How can a binder fit a surface that mixes acidic and basic side chains along a β-strand, beside a helix that is partly polar and partly greasy? That is the problem posed by this site on a universal stress protein from Burkholderiaceae. The structures and effects described here are computed expectations, and real binding may differ.

Target sequence: MYRKILVALDGSRLSLRAMDEAIQIAKLTHAHVHGVYVLDRAPAFPYTCHYDMAQLEAAFSHLGHASLDEATRALAVAGVDADTELIETKSMTEDIAACLQRCVKRYKPDLVVMGTHGRRGMRRSVFGSVAEQFVRGSTCPVLLVRAKRGKS

Starting nanobody: QVQLVESGGGVVQPGRSLRLSCAASGSTSNIYDMGWYRQAPGKQRELVASIDLADGKTNYADSVKGRFTISRDNSKNTMYLQMNSLKPEDTAVYYCYAEVERRLGDFTIRRKIYWGQGTQVTVSS

Predicted structure:
């Protein structure tokens, strides 16, 4: 029975549907929900040569607060036992899936819930690269939530 | 860790007032946001009122605007909810909450919500 559910969040509509699924499961199993928002710093690395790390840090902190607020409110409204975490990629070489695996190692969930695509998923594939890479490295059950476009 | 203790709930007639209190103790310097949620039987928790501890900005649910006022006494580390013109639909368990944010190593930000035990408010005709 699932008792510790990790939900991968990125602000996309699909990740919010993933959170709704995790909430419904948590209500049935009385699980704790850990919402993880990954802030991918790779787009910001070109700007580090400007020597204004304090300004970049403030911008990331602001984005982190906004992202956590939305997730925190949804979990609080649902009344499930939950917390949230913003985690940032360590370097240009750490992708989002690897960052999520760092959270998995620390939290030790017995279920991970995520969308099949993230906010960067402009691709026409069945899975986005984050979902594919995360599943390949996962050692616990993963529930993939897909877009509501087909019958399944 | 943050501990929250609510008080002030009870049974009142419609149109009356109650004042809820929430005393915070422990590691209170990291509290980012505080407020009240409520939960009626068979319903989800809903935000009632919140106060941002950095700028003092308050926020209220539409159903309580003009009737409820959230305030804070920094000297006592206590938050209040003044509930005027109470209606039967205000009947619920009221939960004080405090949202804490900590920066951990590795550019990790963890946010956690602490809850009080809840205090029952019953508005009965």
């Amino acid at each position: 029975m699932y008792r510790k559910i990790l939900v991968a969040l990125d602000g996309s509509r699909l990740s919010l549907r993933a959170m709704d699924e995790a909430i419904q499961i948590a209500k049935l199993t009385h699980a704790h929900v850990h919402g993880v928002y990954v802030l991918d710093r790779a787009p910001a690395f070109p700007y580090t040569c400007h020597y204004d790390m304090a300004q970049l840090e403030a911008a990331f902190s602001h984005l982190g607060h906004a992202s956590l607020d939305e997730a925190t409110r949804a979990l609080a409204v649902a009344g499930v036992d939950a917390d949230t975490e913003l985690i940032e990629t360590k370097s240009m070489t750490e992708d989002i899936a690897a960052c999520l695996q760092r959270c998995v190692k620390r939290y030790k969930p017995d279920l991970v819930v995520m969308g099949t695509h993230g906010r960067r998923g402009m691709r026409r594939s069945v899975f986005g690269s984050v979902a594919e890479q995360f599943v390949r490295g996962s050692t616990c059950p993963v529930l993939l939530v897909r877009a509501k476009r087909g019958k399944s | 860790q943050v501990q929250l203790v609510e008080s002030g709930g009870g049974v009142v007639q419609p149109g009356r007032s109650l004042r809820l209190s929430c005393a915070a103790s422990g590691s209170t310097s990291n509290i980012y946001d505080m407020g009240w949620y409520r939960q009626a039987p068979g319903k989800q928790r809903e935000l009632v009122a919140s106060i941002d501890l950095a700028d003092g900005k308050t926020n209220y649910a539409d159903s309580v605007k003009g009737r409820f006022t959230i305030s804070r006494d920094n000297s006592k580390n206590t938050m209040y909810l003044q509930m005027n013109s109470l209606k039967p639909e205000d009947t619920a368990v009221y939960y004080c909450y405090a949202e804490v944010e900590r920066r951990l190593g590795d550019f990790t930000i963890r946010r956690k919500i602490y809850w009080g035990q809840g205090t029952q408010v019953t508005v009965s005709s």

Residues are numbered sequentially along each chain, without an antibody numbering scheme. The nanobody lays its CDR3 loop along the target's strand around Asp83 to Glu88, while framework residues meet the helix at Ala76 and Val77. Each design modifies the working design, the best one so far.

## Position 107

The binder's Phe107, in CDR3, rests against the target's Glu88. Is phenylalanine 107 to aspartate positive, negative or null for predicted affinity?

Positive, most likely, and the replacement is kept. Asp107 makes a backbone hydrogen bond with the target's Glu88 and a salt bridge with its Arg102, while the binder's Lys112 gains a salt bridge to the target's Asp81. The loop probably pairs better with the strand.

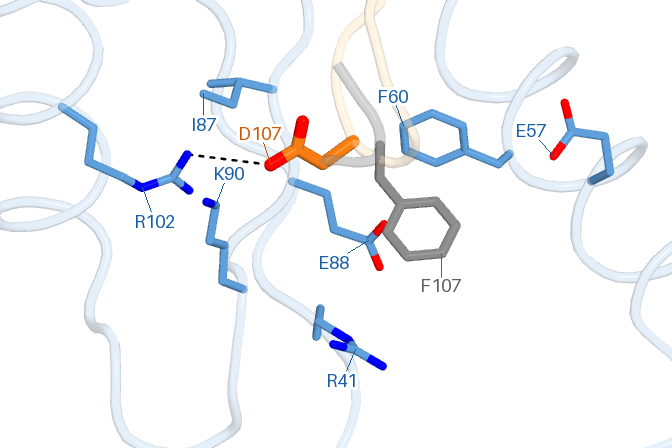
Phenylalanine 107 to aspartate, with the old side chain in gray, the new one in orange, and target residues including Glu88, Lys90 and Arg102 in blue. Each close-up shows one of several predicted models, with close polar atoms joined by dashes; a bond that most other predictions lack is treated as absent in the text.

## Positions 101 and 110

In CDR3, Glu101 grazes the target's His65, and Arg110 forms a salt bridge with its Asp83 and lies against its Glu85. True or false: glutamate 101 to glycine with arginine 110 to glycine would cost binding.

True, much of the predicted binding is lost, and the working design stands. No reliable complex emerges. The missing salt bridge or a floppier loop could be responsible, but the two replacements cannot be judged separately.

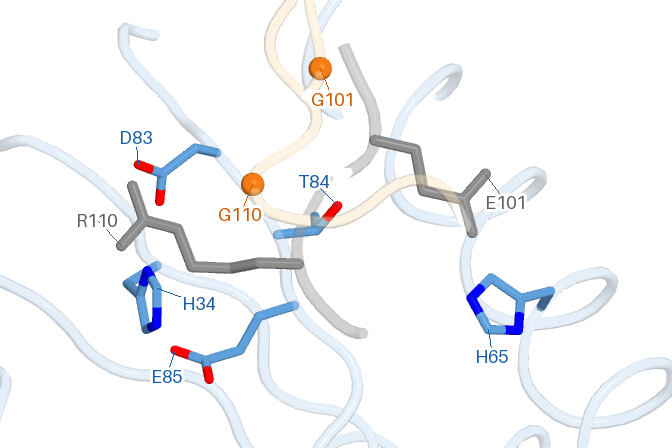
Glutamate 101 and arginine 110 to glycine, with target His65, Asp83 and Glu85.

## Glycine at 111

Arg111 in CDR3 touches the target's Leu68, forms a salt bridge with Asp69 and bonds backbone to backbone with Thr84. Would arginine 111 to glycine count as affinity-maturing?

No, it sharply erodes predicted affinity and is dropped. The binder has no dependable placement. Glycine can still make backbone bonds, so the loss probably reflects the missing side chain that tied the loop to the helix, or added flexibility.

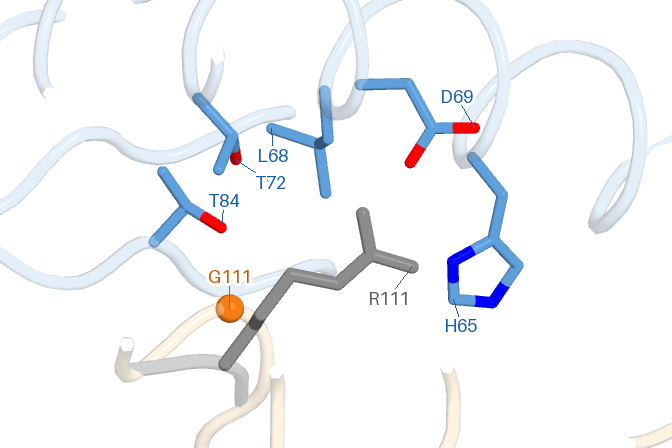
Arginine 111 to glycine, with target Leu68, Asp69 and Thr84.

## Glutamate at 111

The same Arg111 spans the target's Leu68, Asp69 and Thr84. Any binding penalty from arginine 111 to glutamate?

Yes, a large one is predicted, so arginine stays. Again the complex is uncertain. Restoring a side chain is not enough, and this one would presumably repel the target's Asp69.

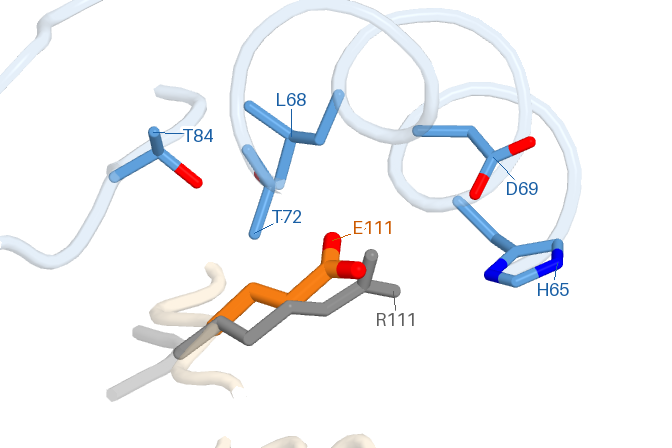
Arginine 111 to glutamate, with target His65, Leu68 and Asp69.

## Leucine at 113

Ile113, late in CDR3, sits on Thr72 and Ala76 of the target's helix. Is isoleucine 113 to leucine positive, negative or null?

Positive for expected affinity, and leucine joins the working design. Leu113 touches only Ala76 here, and the binder's Arg111 loses contact with the target's Leu68, so the contacts do not explain the gain. Leucine's more distant branch point may suit this surface.

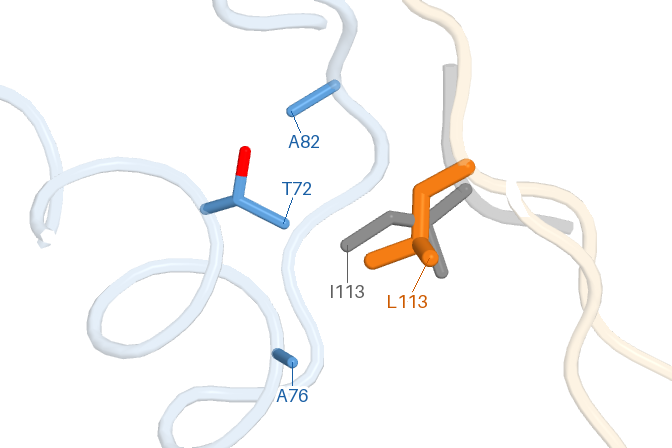
Isoleucine 113 to leucine, with target Thr72, Ala76 and Ala82.

## Positions 99 and 108

In CDR3, Glu99 brushes the target's Thr72, and Thr108 leans on its Glu85. True or false: glutamate 99 to aspartate with threonine 108 to serine would cost binding.

False; predicted binding rises, and both carry forward. Asp99 still only brushes Thr72, whereas Ser108 hydrogen-bonds to Glu85 and fits against both Glu85 and Ile87. Other contacts shift, with the binder's Arg111 regaining the target's Leu68. Serine's new bond is a plausible contributor, though neither replacement is tested alone.

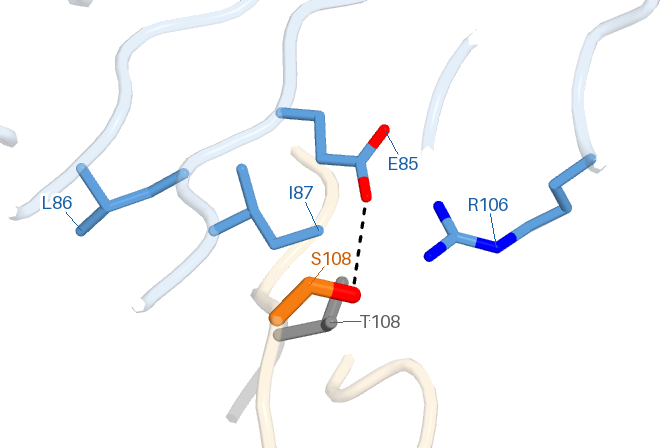
Threonine 108 to serine, with target Glu85, Ile87 and Arg106.

## Phenylalanine at 113

In the working design, Leu113 contacts the target's Thr72 and Ala76. Would leucine 113 to phenylalanine mature affinity?

No, it erodes predicted affinity, and leucine remains. Phe113 reaches the same two residues. Since isoleucine also trails leucine, shape seems to matter here more than nonpolar bulk.

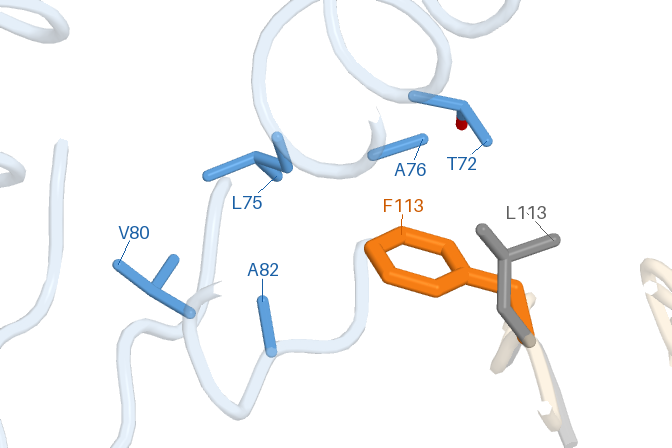
Leucine 113 to phenylalanine, with target Thr72, Leu75 and Ala76.

## Tryptophan at 108

The binder's Ser108 hydrogen-bonds to the target's Glu85 and touches Ile87. Any penalty from serine 108 to tryptophan?

Yes, a heavy predicted penalty, and the design is set aside. Trp108 contacts the target's Glu85, Ile87 and Arg106 but loses the hydrogen bond, and the binder's Arg110 stops packing against the target's Asp83. The large ring probably disturbs how the loop lies on the strand.

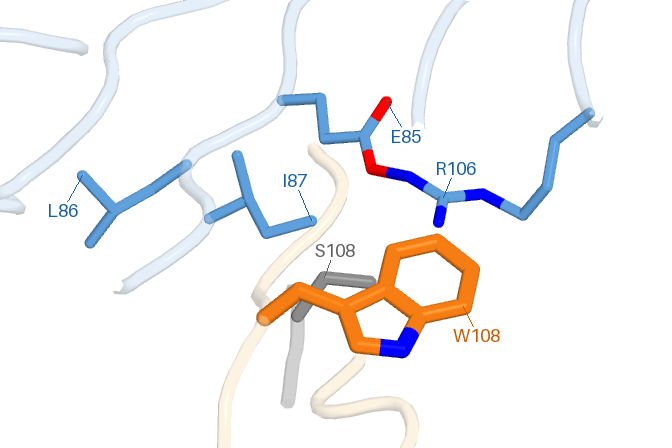
Serine 108 to tryptophan, with target Glu85, Ile87 and Arg106.

## Positions 109 and 111

The binder's Ile109 pairs its backbone with the target's Leu86, while Arg111 engages Leu68, Asp69 and Thr84. Is isoleucine 109 to lysine with arginine 111 to glutamine positive, negative or null?

Strongly negative for modelled affinity, so neither is kept. Both backbone pairings survive, and Lys109 adds a hydrogen bond to the target's His65, but Gln111 loses Leu68 and Asp69. Losing arginine is the likely cause, given the other replacements at 111, although lysine may share the blame.

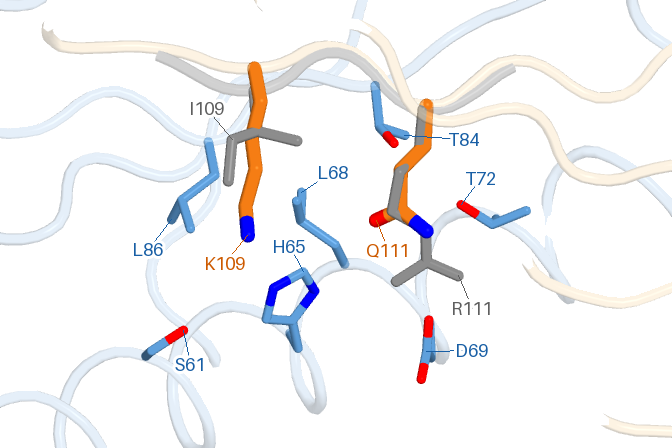
Isoleucine 109 to lysine and arginine 111 to glutamine, with target His65, Asp69 and Leu86.

## Leucine at 32

Tyr32, in CDR1, only just reaches the target's His65 and Asp69. True or false: tyrosine 32 to leucine would cost binding.

False; predicted binding is about the same, and the working design is unchanged. Leu32 has no lasting target contact, and the binder's Glu101 loses a hydrogen bond to His65. These contacts apparently contribute little.

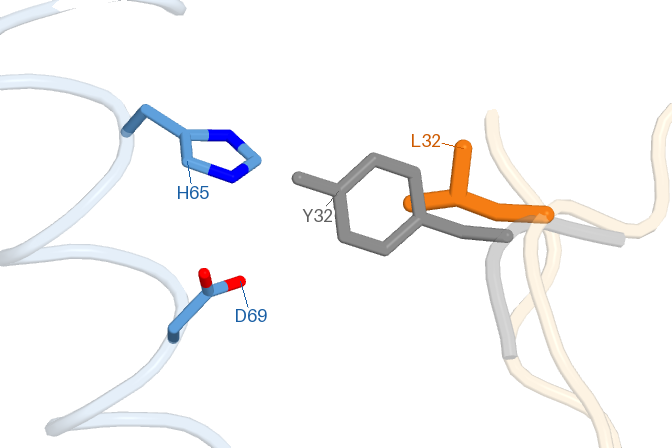
Tyrosine 32 to leucine, with target His65 and Asp69.

## Methionine at 108

Ser108 holds its hydrogen bond to the target's Glu85, next to Ile87. Would serine 108 to methionine be affinity-maturing?

No, expected affinity falls, though less than with tryptophan, and serine stays. Met108 likewise reaches the target's Arg106, gives up the hydrogen bond and costs the binder's Arg110 its packing on Asp83. The position seems to prefer a small hydroxyl side chain to a wider reach.

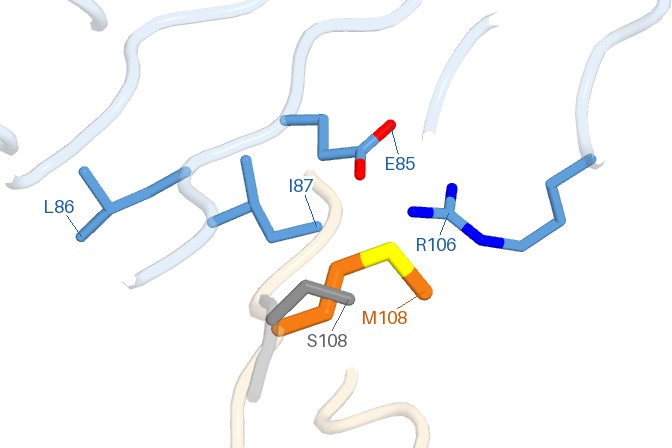
Serine 108 to methionine, with target Glu85, Ile87 and Arg106.

## Tryptophan at 32

The binder's Tyr32 lies at the fringe of the target's His65 and Asp69. Any penalty from tyrosine 32 to tryptophan?

None is predicted, and no bonus either, so tyrosine is retained. Trp32 settles against His65 and the binder's Arg111 hydrogen-bonds to it, but the binder's Asp99 comes near the like-charged Asp69. These effects may cancel, or the position may simply be tolerant.

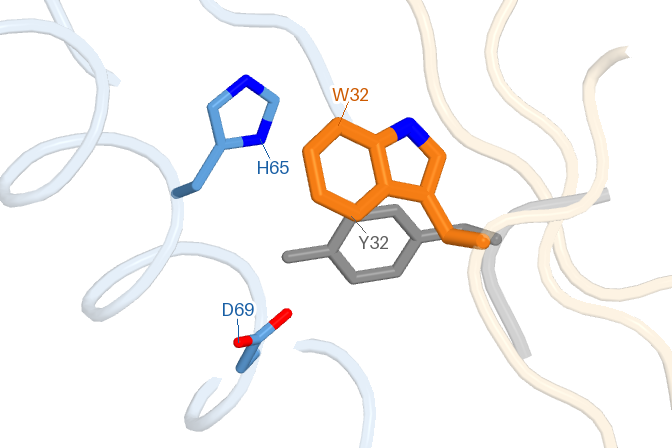
Tyrosine 32 to tryptophan, with target His65 and Asp69.

## Positions 29 and 107

Ser29 in CDR1 has no regular target contact, while Asp107 bonds to the target's Glu88 backbone and Arg102. Is serine 29 to phenylalanine with aspartate 107 to tyrosine positive, negative or null?

Positive, the prediction says, and both enter the working design. Tyr107 keeps the backbone bond and trades the salt bridge for packing on Glu88 and Lys90, while Phe29 makes no steady contact. The binder's Tyr32 and Arg111 gain hydrogen bonds to the target's Asp69 and His65, respectively. This design alone cannot apportion the credit.

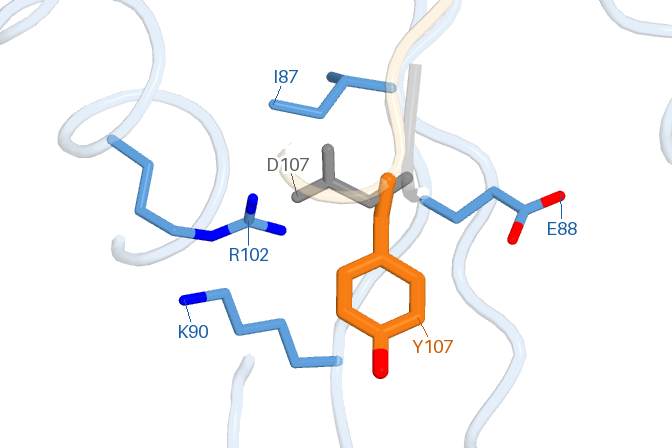
Aspartate 107 to tyrosine, with target Glu88, Lys90 and Arg102.

## Aspartate at 107

The binder's Tyr107 now lies on the target's Glu88 and Lys90. True or false: tyrosine 107 to aspartate would cost binding.

False; modelled binding holds about level, and tyrosine stays. Asp107 recovers the salt bridge with Arg102 and keeps the Glu88 backbone bond, so the two side chains look interchangeable. This points to Phe29 as the source of the preceding gain, perhaps through the shape of CDR1, since its contacts offer no explanation.

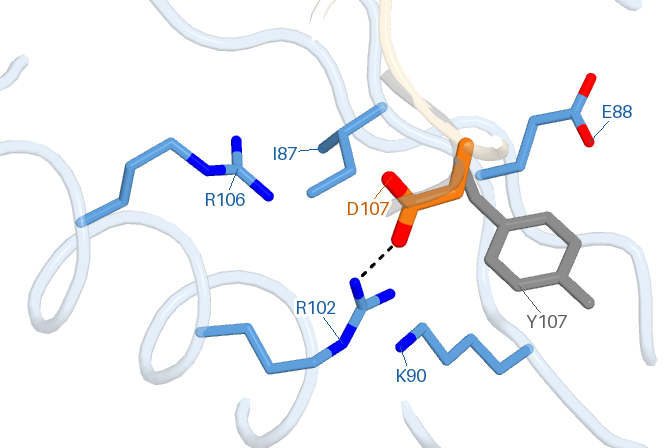
Tyrosine 107 to aspartate, with target Glu88, Lys90 and Arg102.

## Position 52

Asp52, in CDR2, makes no consistent contact with the target. Would aspartate 52 to arginine mature affinity?

Yes, it matures predicted affinity and is kept. Arg52 only skims the target's Asp69. Swapping a negative charge for a positive one near that acid may help at a distance, though so faint a contact leaves the reason uncertain.

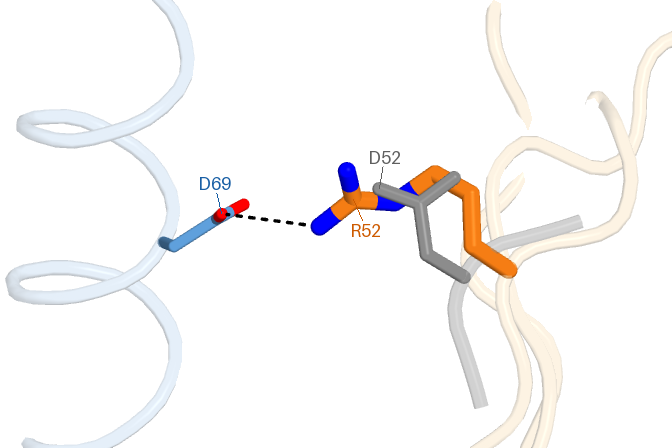
Aspartate 52 to arginine, with target Asp69.

## What the target wants

That last design is the best overall, with a confidently modelled interface and far better predicted binding than the start. It carries Phe29, Arg52, Asp99, Tyr107, Ser108 and Leu113.

Final sequence: QVQLVESGGGVVQPGRSLRLSCAASGSTFNIYDMGWYRQAPGKQRELVASIRLADGKTNYADSVKGRFTISRDNSKNTMYLQMNSLKPEDTAVYYCYADVERRLGDYSIRRKLYWGQGTQVTVSS

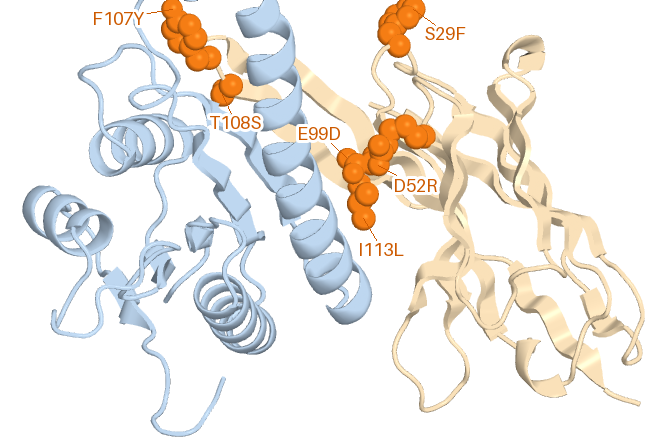
The final complex, with the target in pale blue, the binder in pale orange and side chains that differ from the start as orange spheres.

The predictions favor a CDR3 whose backbone at 107, 109 and 111 pairs with the target's Glu88, Leu86 and Thr84. Its charges complement the site: the binder's Arg111, Arg110 and Lys112 meet Asp69, Asp83 and Asp81, and its Asp106 meets Lys90 and Arg102. Arg111 has the strongest support, as every design lacking it fares far worse.

They also favor a small hydroxyl side chain at binder position 108, tyrosine or aspartate at 107, and leucine at 113, with framework Tyr37, Gln44 and Trp115 covering the target's Ala76 and Val77. Arginine at 52 and probably phenylalanine at 29 help with little or no direct contact, while position 32 is tolerant. They disfavor replacing Arg111, bulk at 108, phenylalanine at 113, and glycines at 101 and 110 together.